Designing a minibinder against an HNH domain-containing protein

The target is an HNH domain-containing protein from Salinivirgaceae, or possibly one domain of it.

Target sequence: MNNFKCPKCDAYLNICDQIVLAAENEIGQHGLILLHQELGNYTVDFHEKFNVTQGEKLKLYCPACHKNLTSHKTDELAHIVMEDEDGTPFEIHFSKTKGEEATYKIEGKSVEYYGISHPKYLNFFNLSAIK

Starting binder, a helical protein of 87 residues: NLSRKQIVEKVFKKLEKNMRIYKKNNDKDAKEQAMVLLSALSYYPKSKEDRKKLKSLFEEFAELVKKSGDGETLSYIKELKEFVFGN

Predicted starting complex, target first:
Amino acid sequence: MNNFKCPKCDAYLNICDQIVLAAENEIGQHGLILLHQELGNYTVDFHEKFNVTQGEKLKLYCPACHKNLTSHKTDELAHIVMEDEDGTPFEIHFSKTKGEEATYKIEGKSVEYYGISHPKYLNFFNLSAIK
Amino acid sequence: NLSRKQIVEKVFKKLEKNMRIYKKNNDKDAKEQAMVLLSALSYYPKSKEDRKKLKSLFEEFAELVKKSGDGETLSYIKELKEFVFGN
Repeated sequence: MNNFKCPKCDAYLNICDQIVLAAENEIGQHGLILLHQELGNYTVDFHEKFNVTQGEKLKLYCPACHKNLTSHKTDELAHIVMEDEDGTPFEIHFSKTKGEEATYKIEGKSVEYYGISHPKYLNFFNLSAIK
Repeated sequence: NLSRKQIVEKVFKKLEKNMRIYKKNNDKDAKEQAMVLLSALSYYPKSKEDRKKLKSLFEEFAELVKKSGDGETLSYIKELKEFVFGN
């Protein structure tokens, strides 16, 4: 069973098969989203009071420490930590844009890609291996 | 394997446990887990009884945070409560 954590405060973000994040839409409305924990599964639950349109870029925050989860690779992606059963940490970077299916799992220099949009941000990862 | 009702009950129990630990020890990890669990419950329960229980737990947790002097967390809890139970 994989665990998901905030990279800033180490709070565990996963509840059953979902990951809990705080969000802000482009009009400044705050809300909460539930992501599916399986990488490549882009099922997302939005709270009924939280309006997000297709193609909208969200700001994503840790629900525990409130820090921004923007990836250090690019401001188009969010970053959280995944731990596998053995406690091995992976960086998980994923698109903050609704409908954009791009996820990158990183351990050191190894990068795994998920989602149909994965080519869009590939150049931000492991540039020496892309040659 | 778990039904949605079973998931909600399990999450409520975990929340109550972390709140007890936080109340007793002012434990930072228990506070953080309580915050995540409260956030998750905003999306899971749909019944009037679960929402009433959630509101009660929000209010109890806010009191614990207020007594500990954690103004940043208290401010966030007030915002989250308004999101869940406000207009």

The site spans target strands carrying Q18, V20, A22, H30, L32, L34, D45 and F46, and loops that include C9, Y12, L13, I15, C16, H47, K49, P63, A64 and H66. The binder meets it mainly through helices 2 and 4.

Structures here are computed, and each effect is judged from a predicted interface, never from a measurement. Every candidate mutates the baseline, the best binder so far, and is compared with it.

1. How does predicted binding shift, if at all, with Q33P+F83L? Result: It shifts sharply downward, and the baseline stays. No reliable complex emerges. In the baseline, binder Q33 hydrogen-bonds to the backbone of target Y12, and binder F83 rests against target G31 and H47. Proline cannot make that bond and tends to disrupt helices, so it is the likelier culprit, though the mutations arrive together.

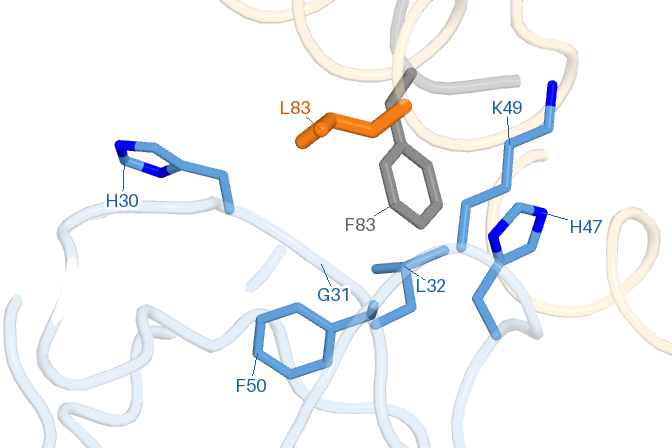
F83L near target G31, L32 and H47, with the old side chain gray, the new one orange and target residues blue. In every panel, a dashed line is a polar contact in that particular model; the text goes by what most predictions agree on, which may be fewer bonds.

2. True or false: V36L+Y43N+E79Q+F83G changes predicted binding very little. Result: False; it deteriorates greatly, and the set is dropped. The model cannot place this binder with confidence. Binder Y43 normally lies against target L32, L34, F46 and H47, while V36 covers target L13 and V20. Losing the rings at 43 and 83 plausibly strips away too much nonpolar surface, but no single mutation can be blamed.

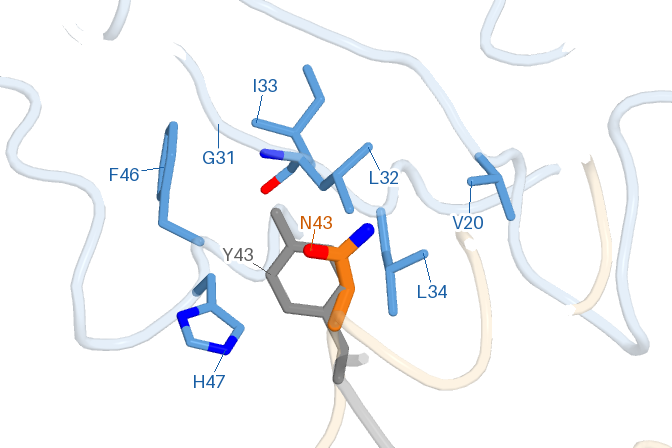
Y43N laid onto the earlier design's pose, near target L32, L34, F46 and H47.

3. Is E32R+E72V+E79R an order I would regret, going by the prediction? Result: No, modelled binding improves, and this becomes the baseline. Binder R32 keeps the glutamate's packing on target C9 and A64. In helix 4, R79 settles against target H30, which E79 only grazed, while V72 has no consistent partner in this model. Arginine's reach may help, as may shedding negative charge against a target that is acidic overall.

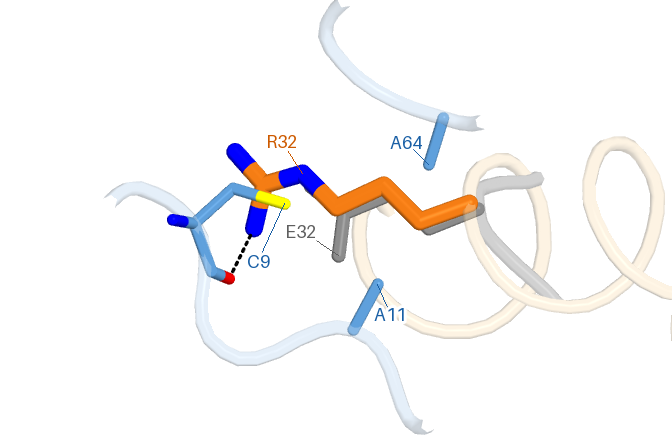
E32R beside target C9, A11 and A64.

4. For predicted binding, is T73N an upgrade or a downgrade? Result: An upgrade, and it is carried forward. Threonine at this helix 4 position has no lasting contact with the target, whereas asparagine hydrogen-bonds to target H66. Its amide reaches farther than threonine's hydroxyl, which probably explains the gain.

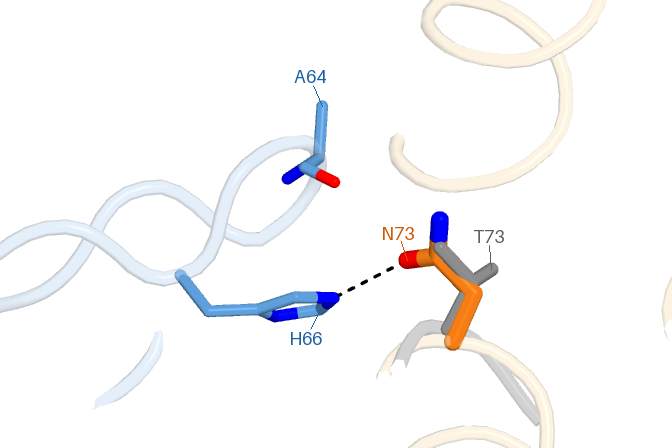
T73N near target A64 and H66.

5. Which way does R32Q+S42P move predicted binding? Result: Downward, so the baseline holds. Binder R32 hydrogen-bonds to the backbone of target C9; glutamine gives that up and lies against target A11 and A64. P42, like the serine, only brushes target H47, but may strain helix 2. Binder Q33 also loses its hold on target Y12, so either mutation could be loosening this edge of the interface.

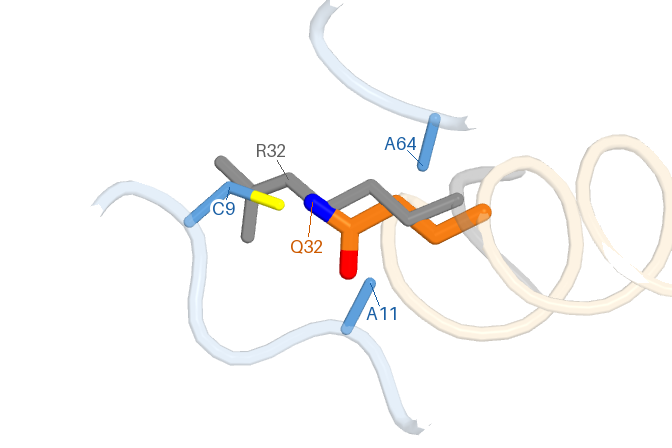
R32Q beside target C9, A11 and A64.

6. True or false: E9K+K10M+K28I+F83L leaves predicted binding about the same. Result: False; it improves, and all four mutations are kept. Binder F83 contacts target G31, H47 and K49, while L83 sits against target L32 and H47, and binder Y76 gains packing on target A22. M10 skims target I15 and C16; positions 9 and 28 make no regular contact. Leucine may fit this patch better, although its share is unknown. Its success in this company strengthens the suspicion of proline in candidate 1.

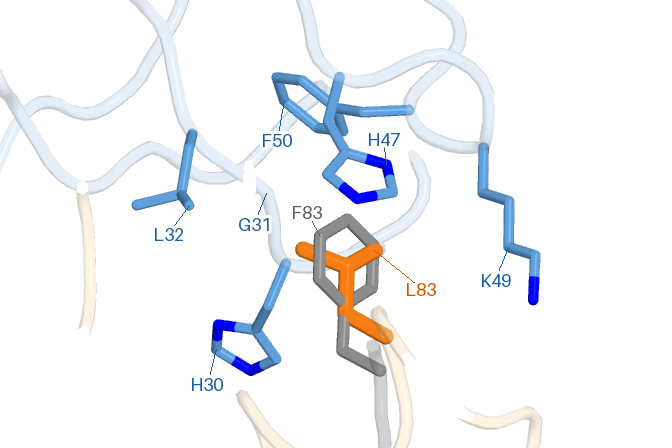
F83L among target G31, L32, H47 and K49.

7. Would the prediction make me regret ordering M35F+L37V? Result: Probably; computed binding gets much worse, and neither mutation is kept. In helix 2, M35 packs against target A64 and L37 against target I15, and both replacements make only glancing contact. Binder Y44 also comes off target L34. A rigid ring may fit less easily than flexible methionine, and β-branched valine is less suited to a helix.

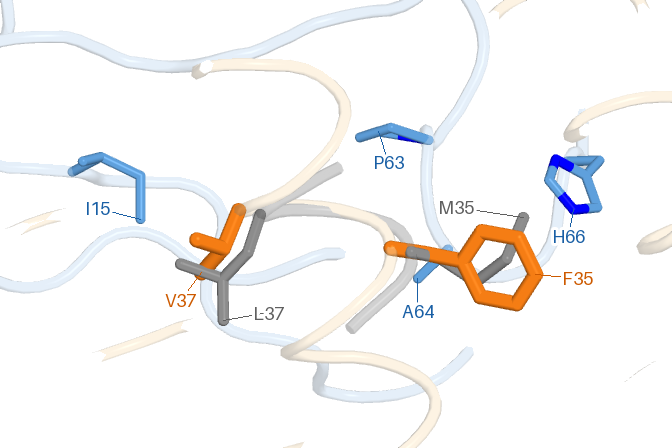
M35F and L37V near target I15, P63 and A64.

8. Is Q33D a step up or down for modelled binding? Result: A step down, so glutamine stays. Binder Q33 hydrogen-bonds to the backbone of target Y12, while aspartate finds no stable contact. It is shorter and has no amide to donate a hydrogen bond, suggesting that this position needs glutamine's reach, its donor or both.

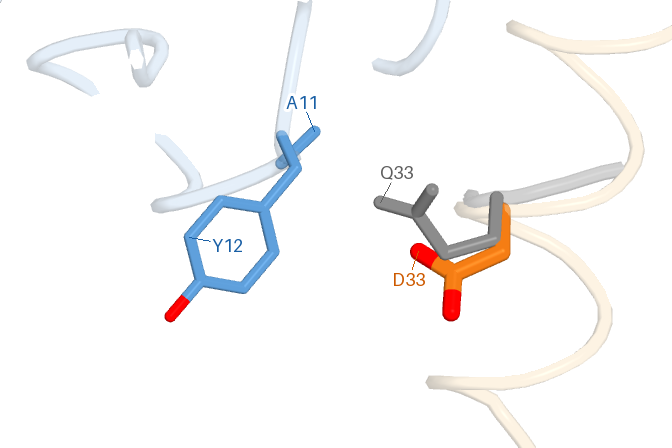
Q33D beside target A11 and Y12.

9. What happens to predicted binding with S39F+L83S? Result: It falls steeply, and the baseline is unchanged. Binder F39 spreads over target V20, A22, L32 and P63, where serine makes only light contact, but S83 abandons leucine's packing on target L32 and H47. Binder S42 loses its backbone hydrogen bond to target H47, and Y44 leaves target L34. The ring may wedge the surfaces apart while the small serine leaves a gap.

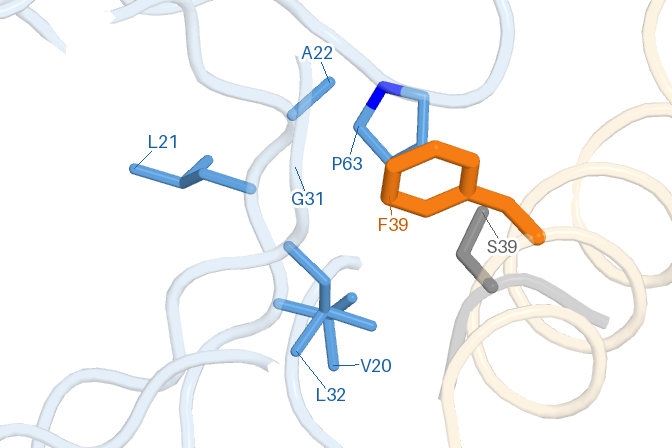
S39F facing target V20, A22, L32 and P63.

10. True or false: V11P makes little difference to predicted binding. Result: False; it deteriorates badly, and valine stays. Proline actually packs more closely on target I15, and binder R4 gains a salt bridge to target D45. Yet binder Y76 slips off target A22, and L83 off target L32. Proline within helix 1 probably distorts the bundle, with effects reaching helix 4.

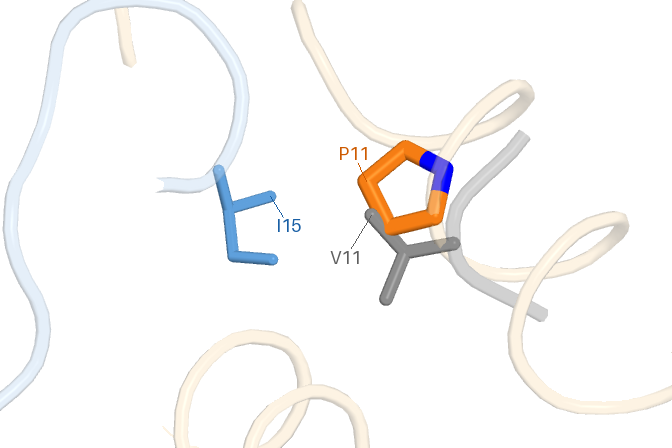
V11P next to target I15.

11. On predicted binding, would I be sorry to order I7R+S39F+L80Y? Result: Probably; it gets worse, and the set is discarded. Binder R7 keeps isoleucine's contact with target C16 and adds a salt bridge to target D17. F39 presses on target L32, and Y80 adds target G31 to leucine's contact with L32. However, binder M35 leaves target A64, and S42 and Y44 lose the same contacts as in candidate 9. That repetition suggests crowding by F39, though it is never tested alone.

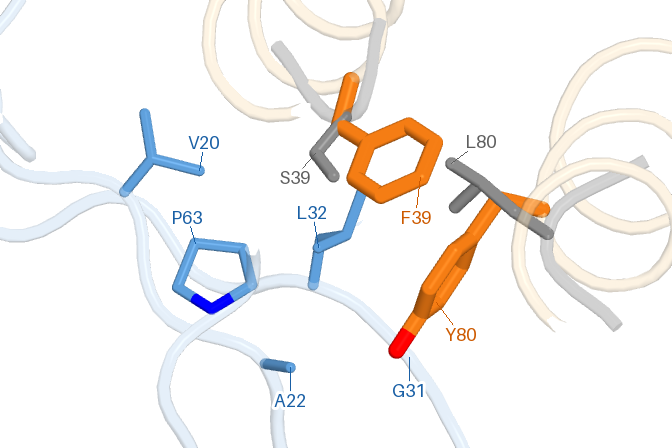
L80Y and S39F near target V20, G31 and L32.

12. Does the model make V36L+A40M+Y76L an upgrade or a downgrade? Result: A large downgrade, and it goes no further. The prediction yields no trustworthy arrangement. In the baseline, binder V36 sits on target L13, A40 lies just short of target I15 and V20, and Y76 covers target A22, P63 and H66. Enlarging two small side chains while removing a broad ring plausibly spoils the fit.

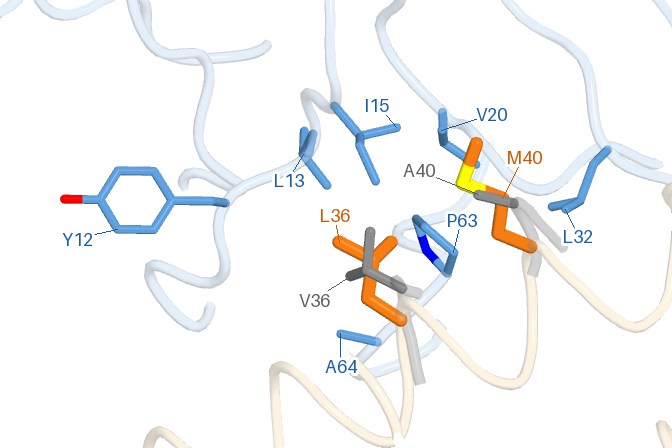
V36L and A40M near target L13, I15 and V20.

13. How does modelled binding respond to A40V+Y43R+V84T? Result: It drops a long way, leaving the baseline in place. Binder Y43 by now hydrogen-bonds to target D45 and packs on target L34, F46 and H47. Arginine keeps much of that packing and bonds to the F46 backbone, but loses H47 and the D45 bond. V40 gains contact with target I15, T84 stays marginal, and binder L83 leaves target L32. A flat ring may fill the space at 43 better than a flexible charged chain.

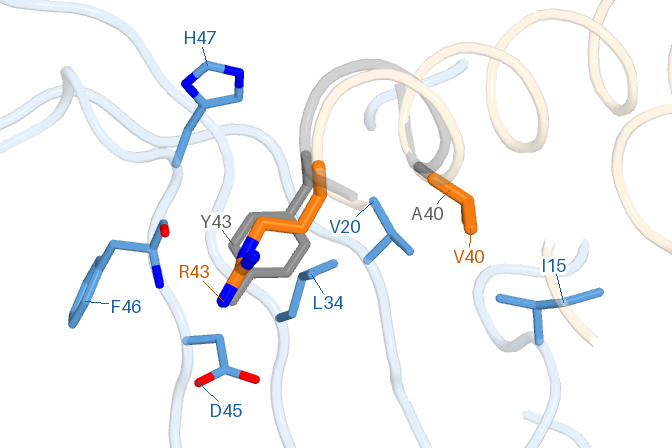
Y43R and A40V near target I15, L34, D45, F46 and H47.

14. True or false: L37E+E59K hardly alters predicted binding. Result: False; it improves, and the pair joins the baseline. Binder E37 only grazes target I15, where leucine packed, and position 59 in helix 3 has no steady partner on the target either way. The contacts do not explain the gain, but they suggest that leucine's packing at 37 is dispensable.

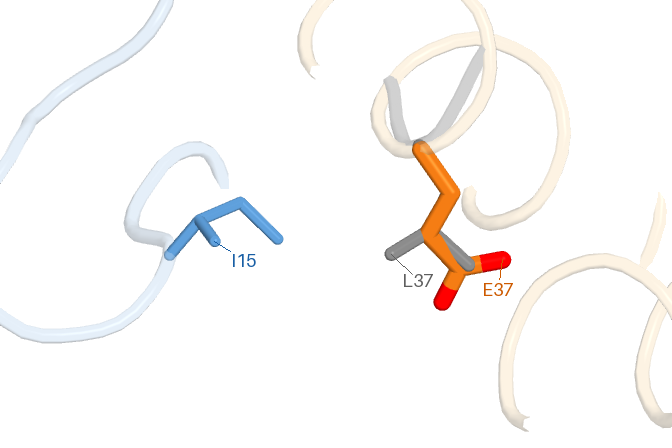
L37E beside target I15.

15. Is Y44W+V72W a purchase I would regret, as far as the model can tell? Result: Probably; predicted binding gets worse, so neither is adopted. Binder W44 packs on target I15 and L34 but forfeits tyrosine's hydrogen bond to target Q18, and neighbouring Y43 loses its bond to target D45. W72 lies against target H66, as valine already does in this baseline. The extra bulk apparently fails to repay the lost polar contacts.

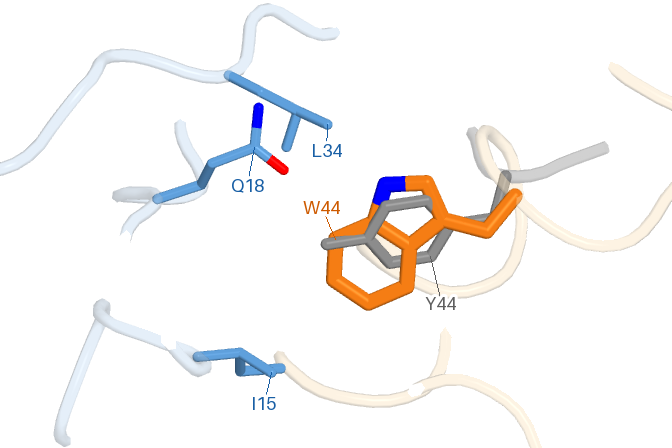
Y44W among target I15, Q18 and L34.

16. For computed binding, is L80V an upgrade or a downgrade? Result: A downgrade, and leucine remains. Both side chains pack on target L32, but with valine, binder Y43 loses its hydrogen bond to target D45 and L83 its backbone bond to target K49. The shorter, β-branched residue may change how helix 4 sits.

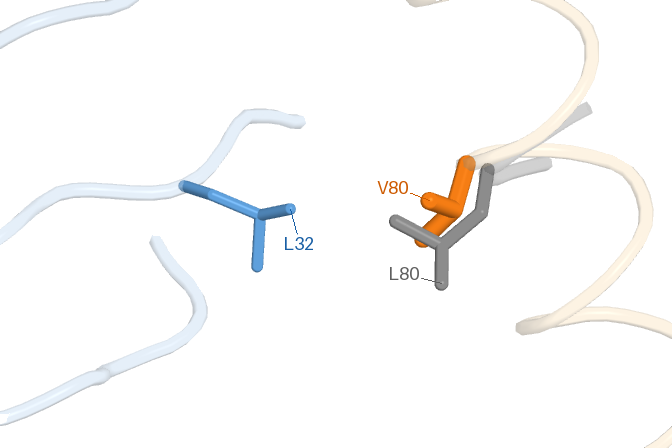
L80V against target L32.

17. Where does Q33N+V36I+Y76F take predicted binding? Result: Far downward, and the baseline stands. Binder N33 loses glutamine's hydrogen bond and packing with target Y12, echoing the similarly short aspartate. I36 reaches beyond target L13 to P63 and A64, and F76 keeps tyrosine's partners, while binder L83 loses its backbone bond to target K49. Lost reach at 33 and crowding at 36 could both contribute.

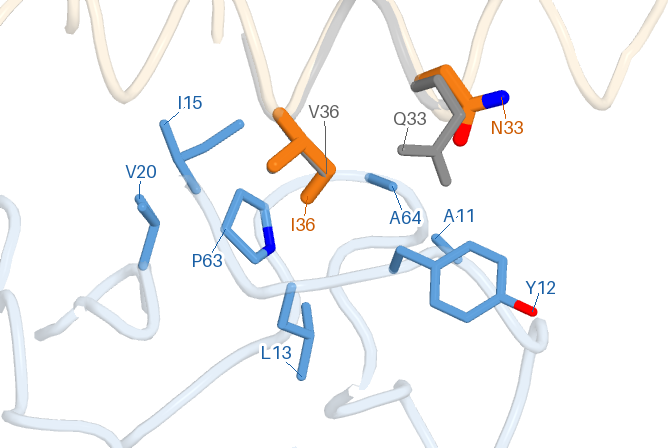
V36I and Q33N near target Y12, L13, P63 and A64.

18. True or false: R32I+V36K+R79Q has little effect on predicted binding. Result: False; it deteriorates severely, and all three are rejected. No dependable binding mode is found. The mutations remove the arginines that lie against target C9, A64 and H30, and put lysine where valine meets target L13. Burying a charge on that nonpolar patch is likely costly, though its effect is not isolated.

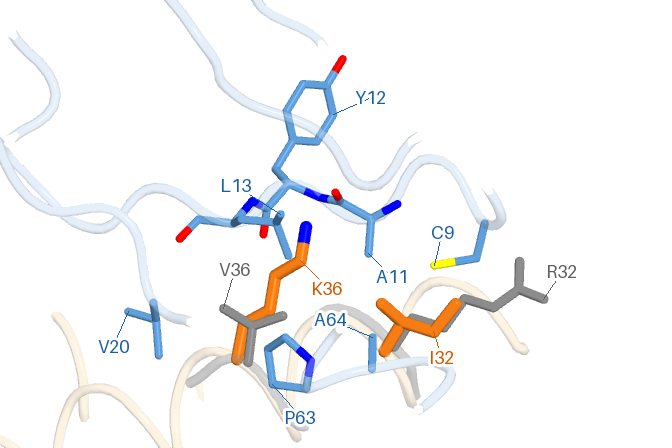
V36K and R32I laid onto the earlier design's pose, near target C9, L13 and A64.

19. Judging by the prediction, would I regret ordering L2P+P45A? Result: No, modelled binding improves, and both are kept. These are binder loop positions: residue 2 just brushes target C16 before and after, and residue 45 has no persistent contact. Elsewhere, binder V11, A40 and Y44 all gain packing on target I15. Altered loop flexibility may let the helices settle more closely, though V11 makes this contact in several poorer candidates too.

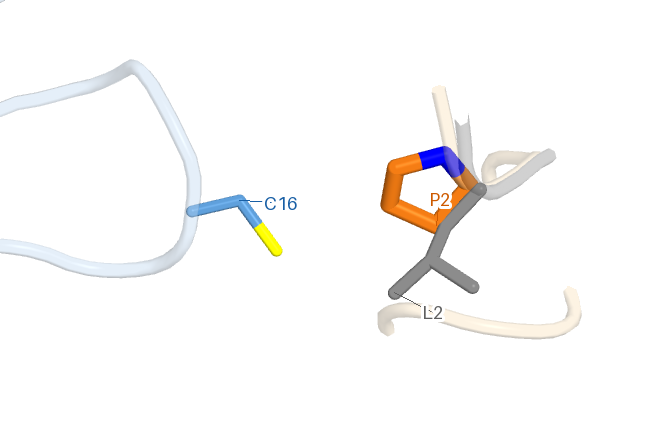
L2P near target C16.

Candidate 19 is the best design overall, with a confidently modelled interface and predicted binding far better than at the start. It carries L2P+E9K+K10M+K28I+E32R+L37E+P45A+E59K+E72V+T73N+E79R+F83L.

Final sequence: NPSRKQIVKMVFKKLEKNMRIYKKNNDIDAKRQAMVELSALSYYAKSKEDRKKLKSLFKEFAELVKKSGDGVNLSYIKRLKELVFGN

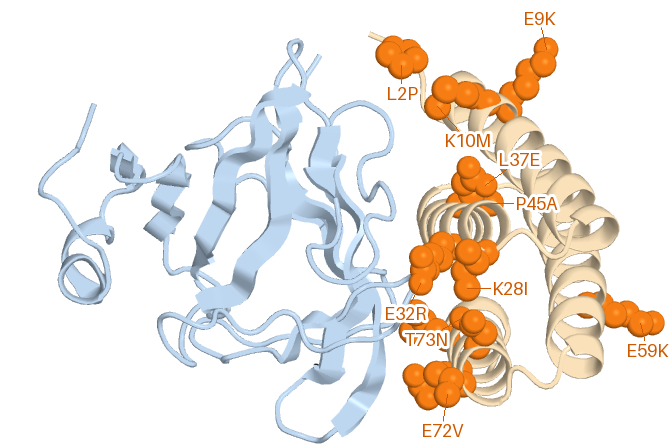
The whole final complex, with the target pale blue, the binder pale orange and side chains that differ from the start as orange spheres.

What does this target want from a binder? On helix 2, the predictions favor long polar side chains facing the target's loop backbone: R32 at target C9 and Q33 at target Y12. They favor flexible M35 against target A64, and compact residues at 36, 39 and 40, facing target L13, V20 and I15. Binder Y43 and Y44 combine ring packing around target L34 with hydrogen bonds to target D45 and Q18.

On helix 4, they favor N73 bonding to target H66, an aromatic residue at 76 over target A22 and P63, R79 along target H30, and leucines at 80 and 83 against target L32. Helix 1 adds nonpolar I7 and V11 at target C16 and I15.

The predictions disfavor proline within helices, shorter side chains at 33 or 80, added bulk at 36, 39 or 40, and replacing the tyrosines at 43 and 44. Only the preferences at 11, 33, 73 and 80 rest on single mutations; the others are inferred from combinations and modelled contacts. Throughout, a new contact or salt bridge tends not to help predicted binding when established contacts are lost elsewhere.